# Mutating a nanobody against a bacterial nucleotidyltransferase domain

The starting design was a 120-residue nanobody, modelled against a bacterial polymerase beta nucleotidyltransferase domain-containing protein. Every structure and effect described here was computed, not measured.

Target sequence: MNKIIYLISTHINIFELFTEVYIFGSIVKNSEFPNDIDLLLVYEEYTKEIENEKNIIDEFLATLFKLEIDITLLSEKELMQTNFLEKISFNYQKLK

Starting nanobody: QVQLQESGGGLVQAGGSLRLSCAASGSIFNLHRMGWYRQAPGKQRELVAAIFDEGLIAYANSVKGRFTISRDNAANTVYLQMNSLKPEDTAVYYCNVVLKIGPRKLAYYWGQGTQVTVSS

Residues are numbered sequentially along each chain, without an antibody numbering scheme. The nanobody's CDR2 loop lay across helical target residues, including His11, Ile14, Ile56 and Phe60. CDR3 covered the target's Glu16–Leu17 loop and reached its Glu49 and Glu53, while CDR1 contacted Asn13, Glu53 and Ile56. Each round mutated the working design, the best one found up to that point.

## Round 1: H32Y and R104L

The nanobody's His32, in CDR1, hydrogen-bonded to the backbone of target Asn13. Its Arg104, in CDR3, lay against target Leu17 and Thr19 and made a backbone hydrogen bond to Glu16. Together, H32Y and R104L seemed to enhance predicted affinity, and both entered the working design.

Tyr32 bonded to the backbones of target Asn13 and Ile14 and rested against Asn13 and Glu16. Leu104 kept the arginine's contacts without its charge, and the nanobody's Tyr108 gained contact with target Asn52. The longer reach of tyrosine may have helped, although neither mutation was tested alone.

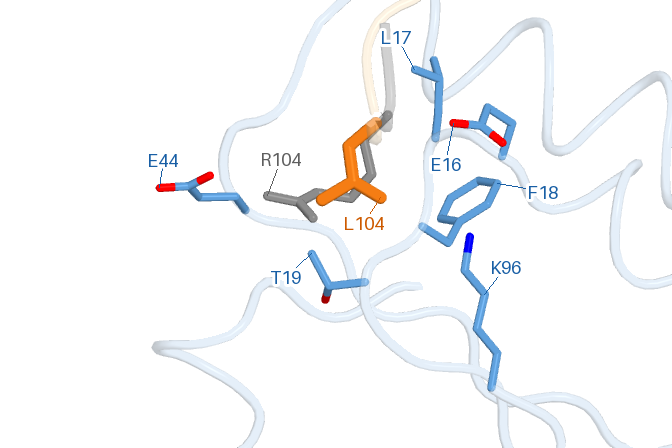
R104L near target Glu16, Leu17 and Thr19, with the old side chain in gray, the new one in orange and target residues in blue. Each close-up shows one of several predicted models, with close polar atoms joined by dashes; a bond that most other predictions lack is treated as absent in the text.

## Round 2: L106I and Y108D

In CDR3, Leu106 nestled among target Glu16, Leu17 and Glu53, while Tyr108 lay against Glu49 and Asn52 and hydrogen-bonded to Asn52 and Glu53. For L106I with Y108D, the model expected binding to fall sharply, and the pair was discarded.

Ile106 reached only target Leu17, and Asp108 placed a negative charge near Glu49. Lost packing and charge repulsion were both plausible causes.

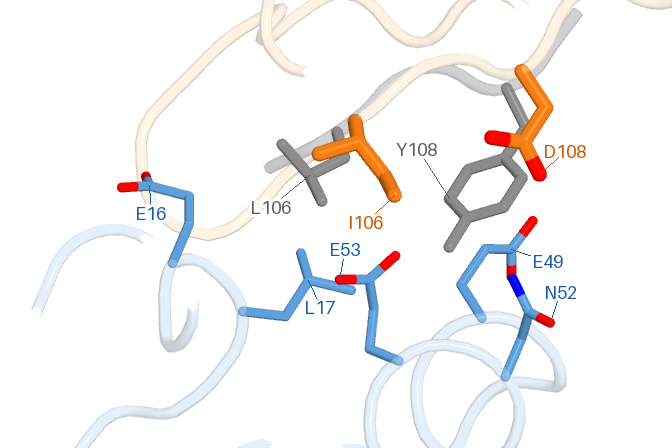
L106I and Y108D near target Glu16, Leu17, Glu49, Asn52 and Glu53.

## Round 3: R33I and L104F

Arg33 of CDR1 formed a salt bridge with target Glu53 and leaned on Ile56, while Leu104 covered target Leu17 and Thr19. The entry for R33I with L104F was a large predicted regression from the working design, which was retained.

The model could not place this variant reliably, so its contacts were unknown. Isoleucine cannot form a salt bridge, but the bulkier phenylalanine might also have been responsible.

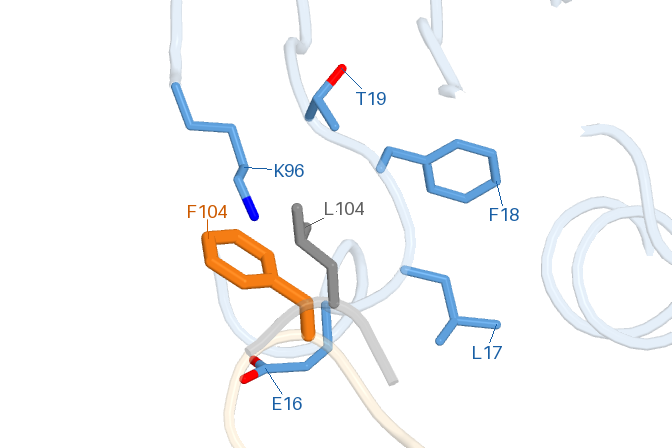
L104F near target Glu16, Leu17 and Thr19.

## Round 4: Y32M and L104D

The nanobody's Tyr32 bonded to the target backbone at Asn13 and Ile14, and its Leu104 lay on Leu17 and Thr19. Y32M with L104D seemed to diminish predicted affinity greatly, and neither was kept.

Met32 touched target Ile14 and Glu16 but made neither hydrogen bond. Asp104 gained a salt bridge to target Lys96 while losing Leu17 and the backbone bond to Glu16. Nanobody Glu54 and Tyr108 also lost hydrogen bonds. The new ion pair apparently could not repay these losses.

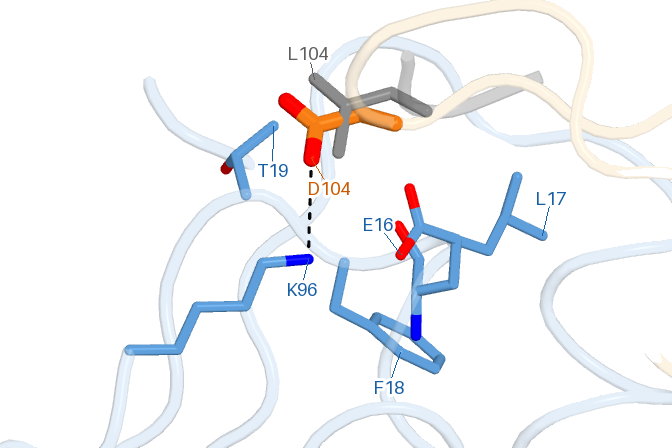
L104D near target Glu16, Leu17, Thr19 and Lys96.

## Round 5: K100L and Y108D

Lys100 of CDR3 lay against target Glu16 and formed a salt bridge with it, while Tyr108 bonded to target Asn52 and Glu53. For K100L with Y108D, the model expected binding to drop steeply, so the working design stood.

No dependable binding arrangement emerged. Y108D had now appeared in two poor variants, which cast suspicion on it without clearing K100L.

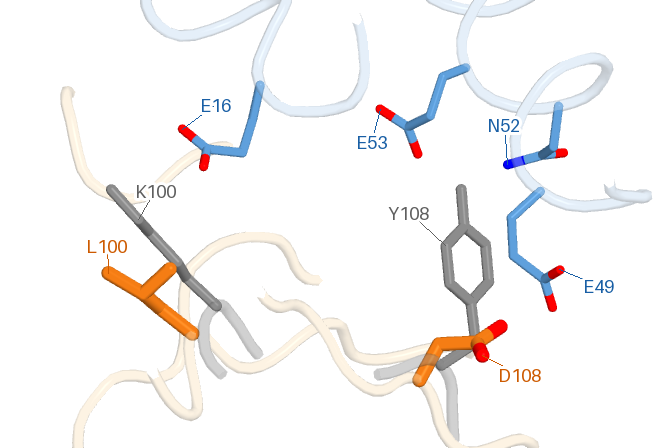
Y108D and K100L near target Glu16, Glu49, Asn52 and Glu53, with the variant laid onto the earlier design's pose.

## Round 6: K100Q

The nanobody's Lys100, the salt-bridge partner of target Glu16, was next mutated alone. K100Q brought essentially no predicted change from the working design and was not adopted.

Gln100 still lay against target Glu16 and now hydrogen-bonded to it. Nanobody Tyr32 gained a bond to the Glu16 backbone, and Ala58 met target Glu59. A neutral hydrogen-bond donor therefore appeared to be an adequate substitute for the positive charge.

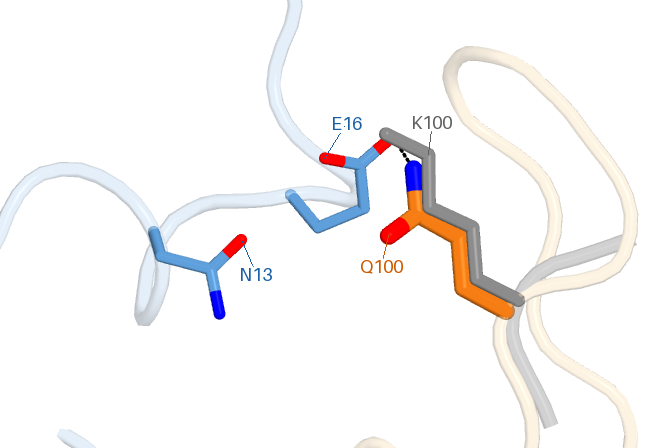
K100Q near target Asn13 and Glu16.

## Round 7: P103I and Y108G

Pro103 of CDR3 only grazed target Glu16, whereas Tyr108 engaged Glu49, Asn52 and Glu53. P103I with Y108G seemed to weaken predicted affinity severely, and both were dropped.

Neither new residue held a consistent contact with the target. Removing the tyrosine side chain was the more obvious cost, though replacing a rigid proline could also have altered the loop.

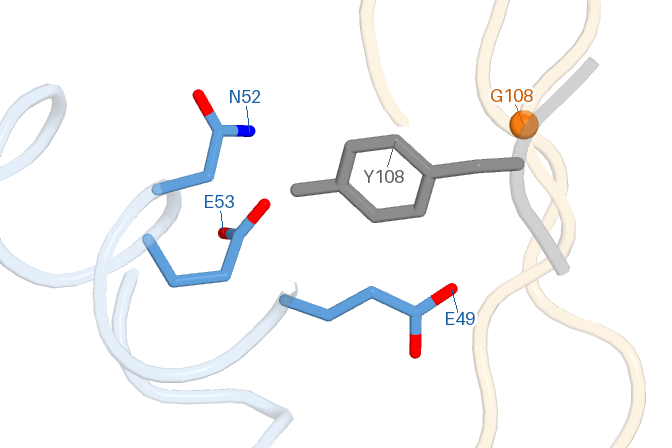
Y108G near target Glu49, Asn52 and Glu53.

## Round 8: D53S and Y59S

In CDR2, Asp53 had no lasting target contact, and Tyr59 by now only brushed target Glu59 and Thr63. For D53S with Y59S, the model expected binding to rise, and both joined the working design.

The serines were no more engaged than their predecessors, and the only gain was between nanobody Ala58 and target Glu59. The contacts did not explain the improvement.

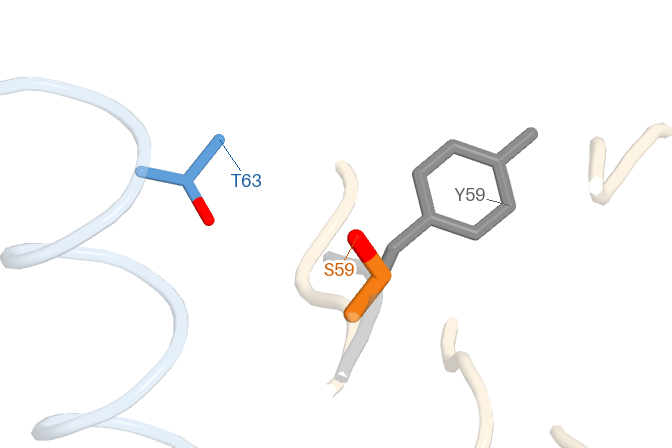
Y59S near target Thr63.

## Round 9: F52L and K100N

Phe52 of CDR2 rested on target Ile14 and Ile56, and Lys100 paired with target Glu16. With F52L and K100N, predicted binding was about level with the working design, which stayed in place.

Leu52 touched target Phe60 instead, as did nanobody Arg33. Asn100 hydrogen-bonded to target Glu16, much as glutamine had. Nanobody Glu54 switched its bond from Asn13 to His11, while Tyr32 and framework Lys64 each lost a contact. Gains and losses may have roughly cancelled.

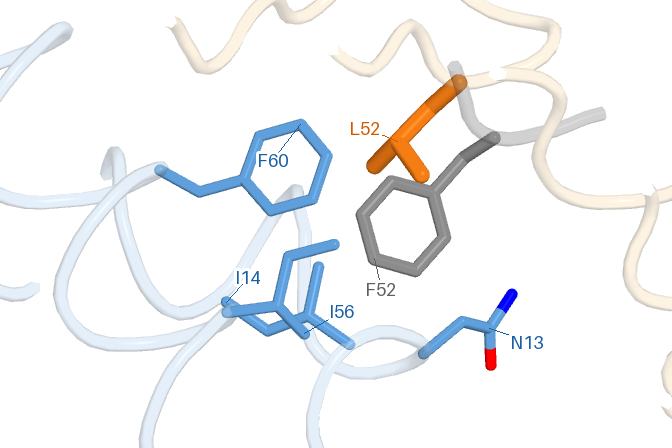
F52L near target Asn13, Ile14, Ile56 and Phe60.

## Round 10: L56F and Y108K

Leu56 of CDR2 sat against target His11 and Phe60, and Tyr108 contacted target Glu49, Asn52 and Glu53. L56F with Y108K seemed to reduce predicted affinity greatly, and the pair was set aside.

Phe56 kept the same partners. Lys108 formed salt bridges with target Glu49 and Glu53 but lost Asn52, and nanobody Leu106 slipped off Glu16. Complementary charge was thus not enough, perhaps because the site favored tyrosine's ring, or because Phe56 fitted poorly.

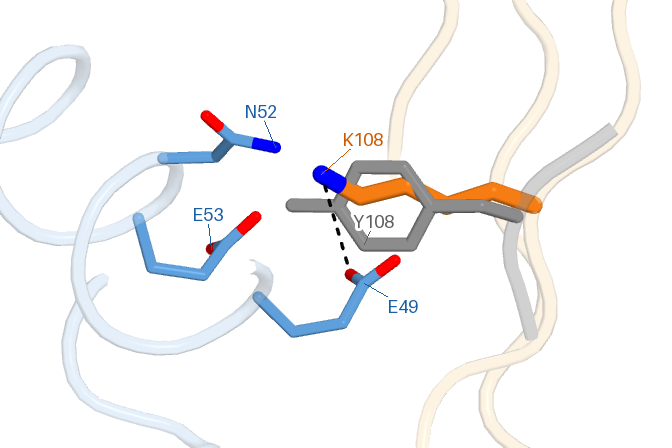
Y108K near target Glu49, Asn52 and Glu53.

## Round 11: L56Y and L106Y

The nanobody's Leu56 touched target His11 and Phe60, and its Leu106 touched Glu16, Leu17 and Glu53. For L56Y with L106Y, the model expected binding to fall steeply, and neither was carried forward.

Both tyrosines retained the leucines' partners, but nanobody Tyr32 lost its packing against Asn13 and Glu16 and its bond to Ile14. The added bulk may have nudged CDR1 out of position.

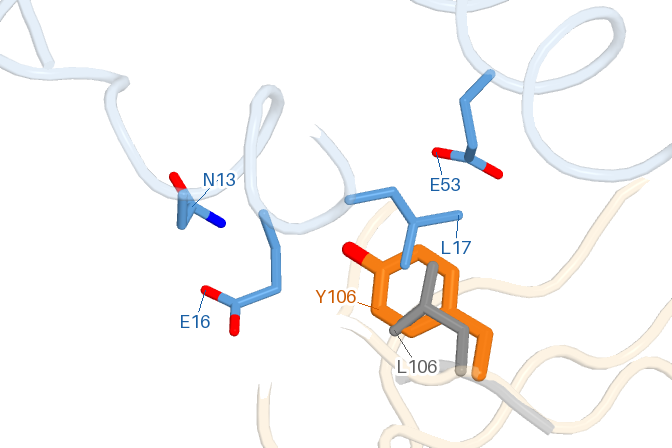
L106Y near target Asn13, Glu16, Leu17 and Glu53.

## Round 12: F52M

The nanobody's Phe52, lying on target Ile14 and Ile56, was mutated alone. F52M was a predicted improvement on the working design and was incorporated.

Met52 spanned target Ile14 and Phe60. Nanobody Arg33 also reached Phe60, Leu56 reached Leu64, and Ser59 made a backbone bond to Thr63, although Lys64 lost its bond to Thr63 and Tyr108 its packing against Asn52. The flexible methionine probably let CDR2 settle more closely on this hydrophobic patch. It touched both Ile14 and Phe60, whereas phenylalanine and leucine had each reached only one of the two.

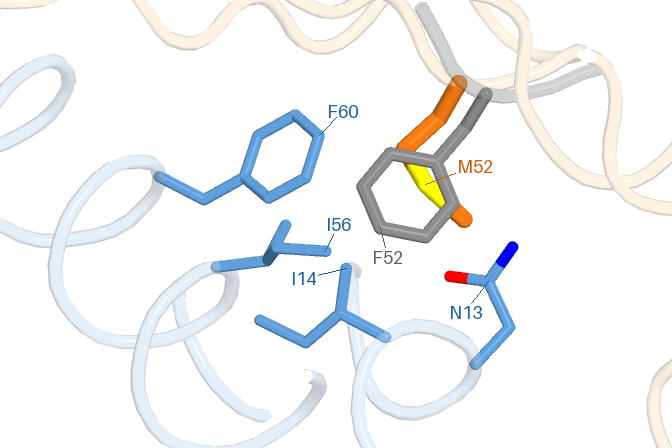
F52M near target Asn13, Ile14, Ile56 and Phe60.

## Round 13: M52I and L104V

The nanobody's Met52 bridged target Ile14 and Phe60, while its Leu104 covered Leu17 and Thr19 and bonded to Glu16. M52I with L104V seemed to diminish predicted affinity severely, and the working design was unchanged.

Both new residues kept their packing partners, but the backbone bond from position 104 disappeared. Nanobody Leu56 traded Leu64 for Ile14, Glu54 lost Asn13, and Leu106 lost Glu16. Isoleucine and valine branch close to the backbone, which may have disturbed either loop.

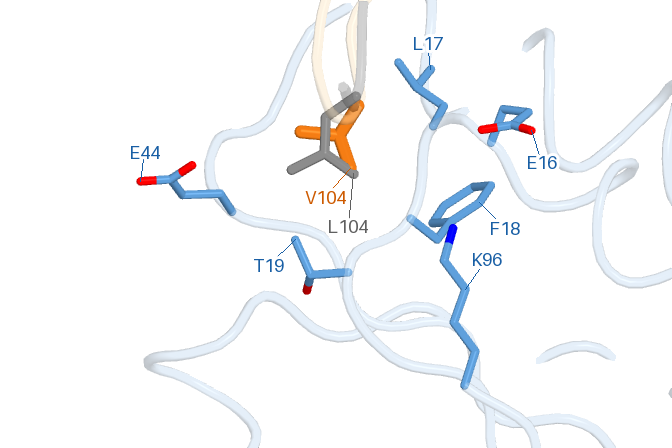
L104V near target Glu16, Leu17 and Thr19.

## Round 14: I51L and S59P

In CDR2, Ile51 made only glancing contact with target Phe60, and Ser59 formed a backbone hydrogen bond to target Thr63. For I51L with S59P, the model expected binding to fall, and both were discarded.

Neither replacement maintained a target contact. Nanobody Arg33, Met52 and Leu56 all lost Phe60, despite added packing by Glu54 and Tyr108. Proline restricts the backbone and lacks an amide hydrogen, so it may have reshaped this edge of CDR2, though I51L could have contributed.

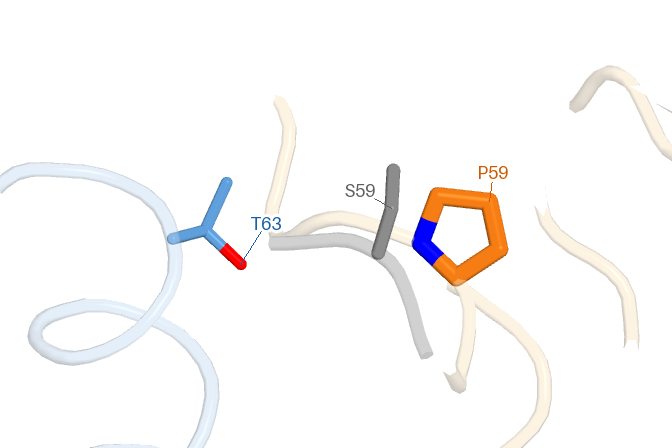
S59P near target Thr63.

## Round 15: I51L and L104D

The nanobody's Ile51 skimmed target Phe60, and its Leu104 lay over Leu17 and Thr19. The entry for I51L with L104D was a predicted regression from the working design, so the pair was not kept.

Leu51 again had no consistent contact, and nanobody Ser59 lost its bond to Thr63. Asp104 kept the backbone bond to target Glu16 and paired with Lys96, but it lost Leu17 and brought like charge close to Glu16. As in round 4, exchanging hydrophobic contact for a salt bridge appeared to be a poor trade.

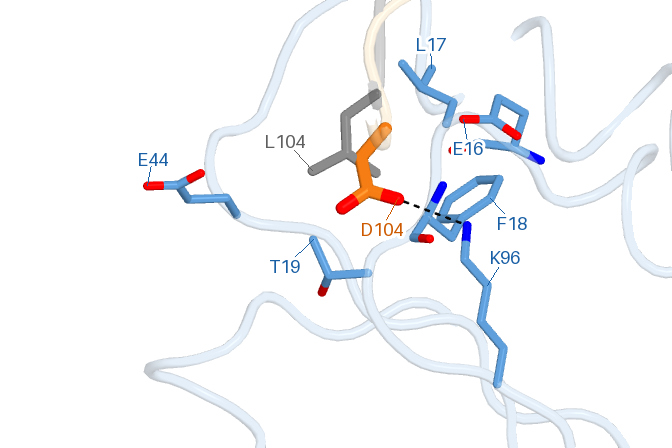
L104D near target Glu16, Leu17, Thr19 and Lys96.

## Round 16: I57R and L106W

Ile57 of CDR2 lightly touched target Phe60 and Thr63, while Leu106 sat among target Glu16, Leu17 and Glu53. I57R with L106W seemed to lower predicted affinity greatly, and neither was adopted.

The model found no trustworthy placement for the variant. Tryptophan may have been too large for the site, but its effect could not be separated from that of the arginine.

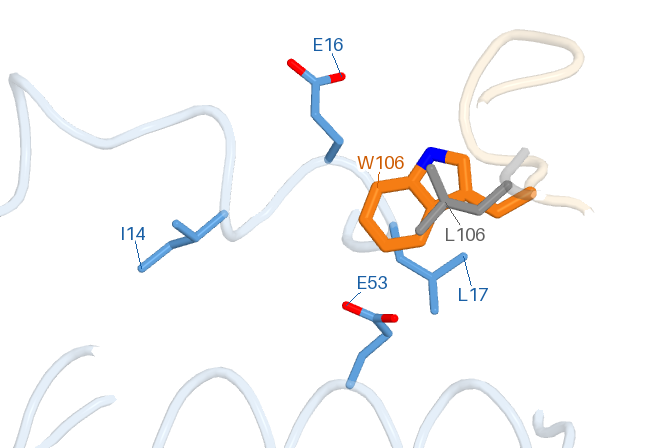
L106W near target Ile14, Glu16, Leu17 and Glu53.

## The final design

The best design overall came from round 12 and carried H32Y, F52M, D53S, Y59S and R104L. Its interface was modelled with confidence, and its predicted binding was far better than that of the starting design.

Final nanobody: QVQLQESGGGLVQAGGSLRLSCAASGSIFNLYRMGWYRQAPGKQRELVAAIMSEGLIASANSVKGRFTISRDNAANTVYLQMNSLKPEDTAVYYCNVVLKIGPLKLAYYWGQGTQVTVSS

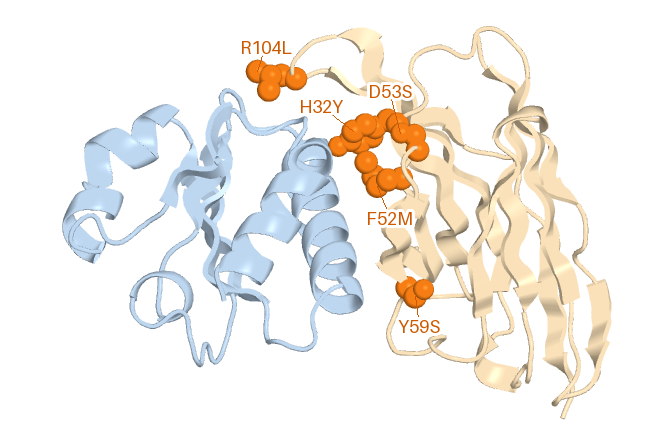
The final complex, with the target in pale blue, the nanobody in pale orange and side chains that differ from the start as orange spheres.

## What the target wanted from a binder

On the hydrophobic patch around target Ile14, Phe60 and Leu64, the predictions favored a flexible methionine at nanobody position 52, the only gain traced to a single mutation, with leucine at 56. Along the target's Asn13–Thr19 stretch, they favored tyrosine at 32 to bond to the backbone, leucines at 104 and 106 to cover Leu17, and a hydrogen-bond donor at 100, charged or neutral, to meet Glu16. At target Glu49 and Glu53, they favored keeping the nanobody's Tyr108 and Arg33. Serines were well accepted at 53 and 59, the latter bonding to target Thr63 through its backbone.

The predictions disfavored variants with aromatic rings at nanobody positions 56, 104 or 106, β-branched residues at 33, 52, 104 or 106, aspartate at 104, methionine at 32, proline at 59, leucine at 51 or 100, or any tested replacement of Tyr108. All of these were tested in pairs, so the individual warnings remained inferences. Overall, the model favored close packing and preserved hydrogen bonds over added bulk or new salt bridges.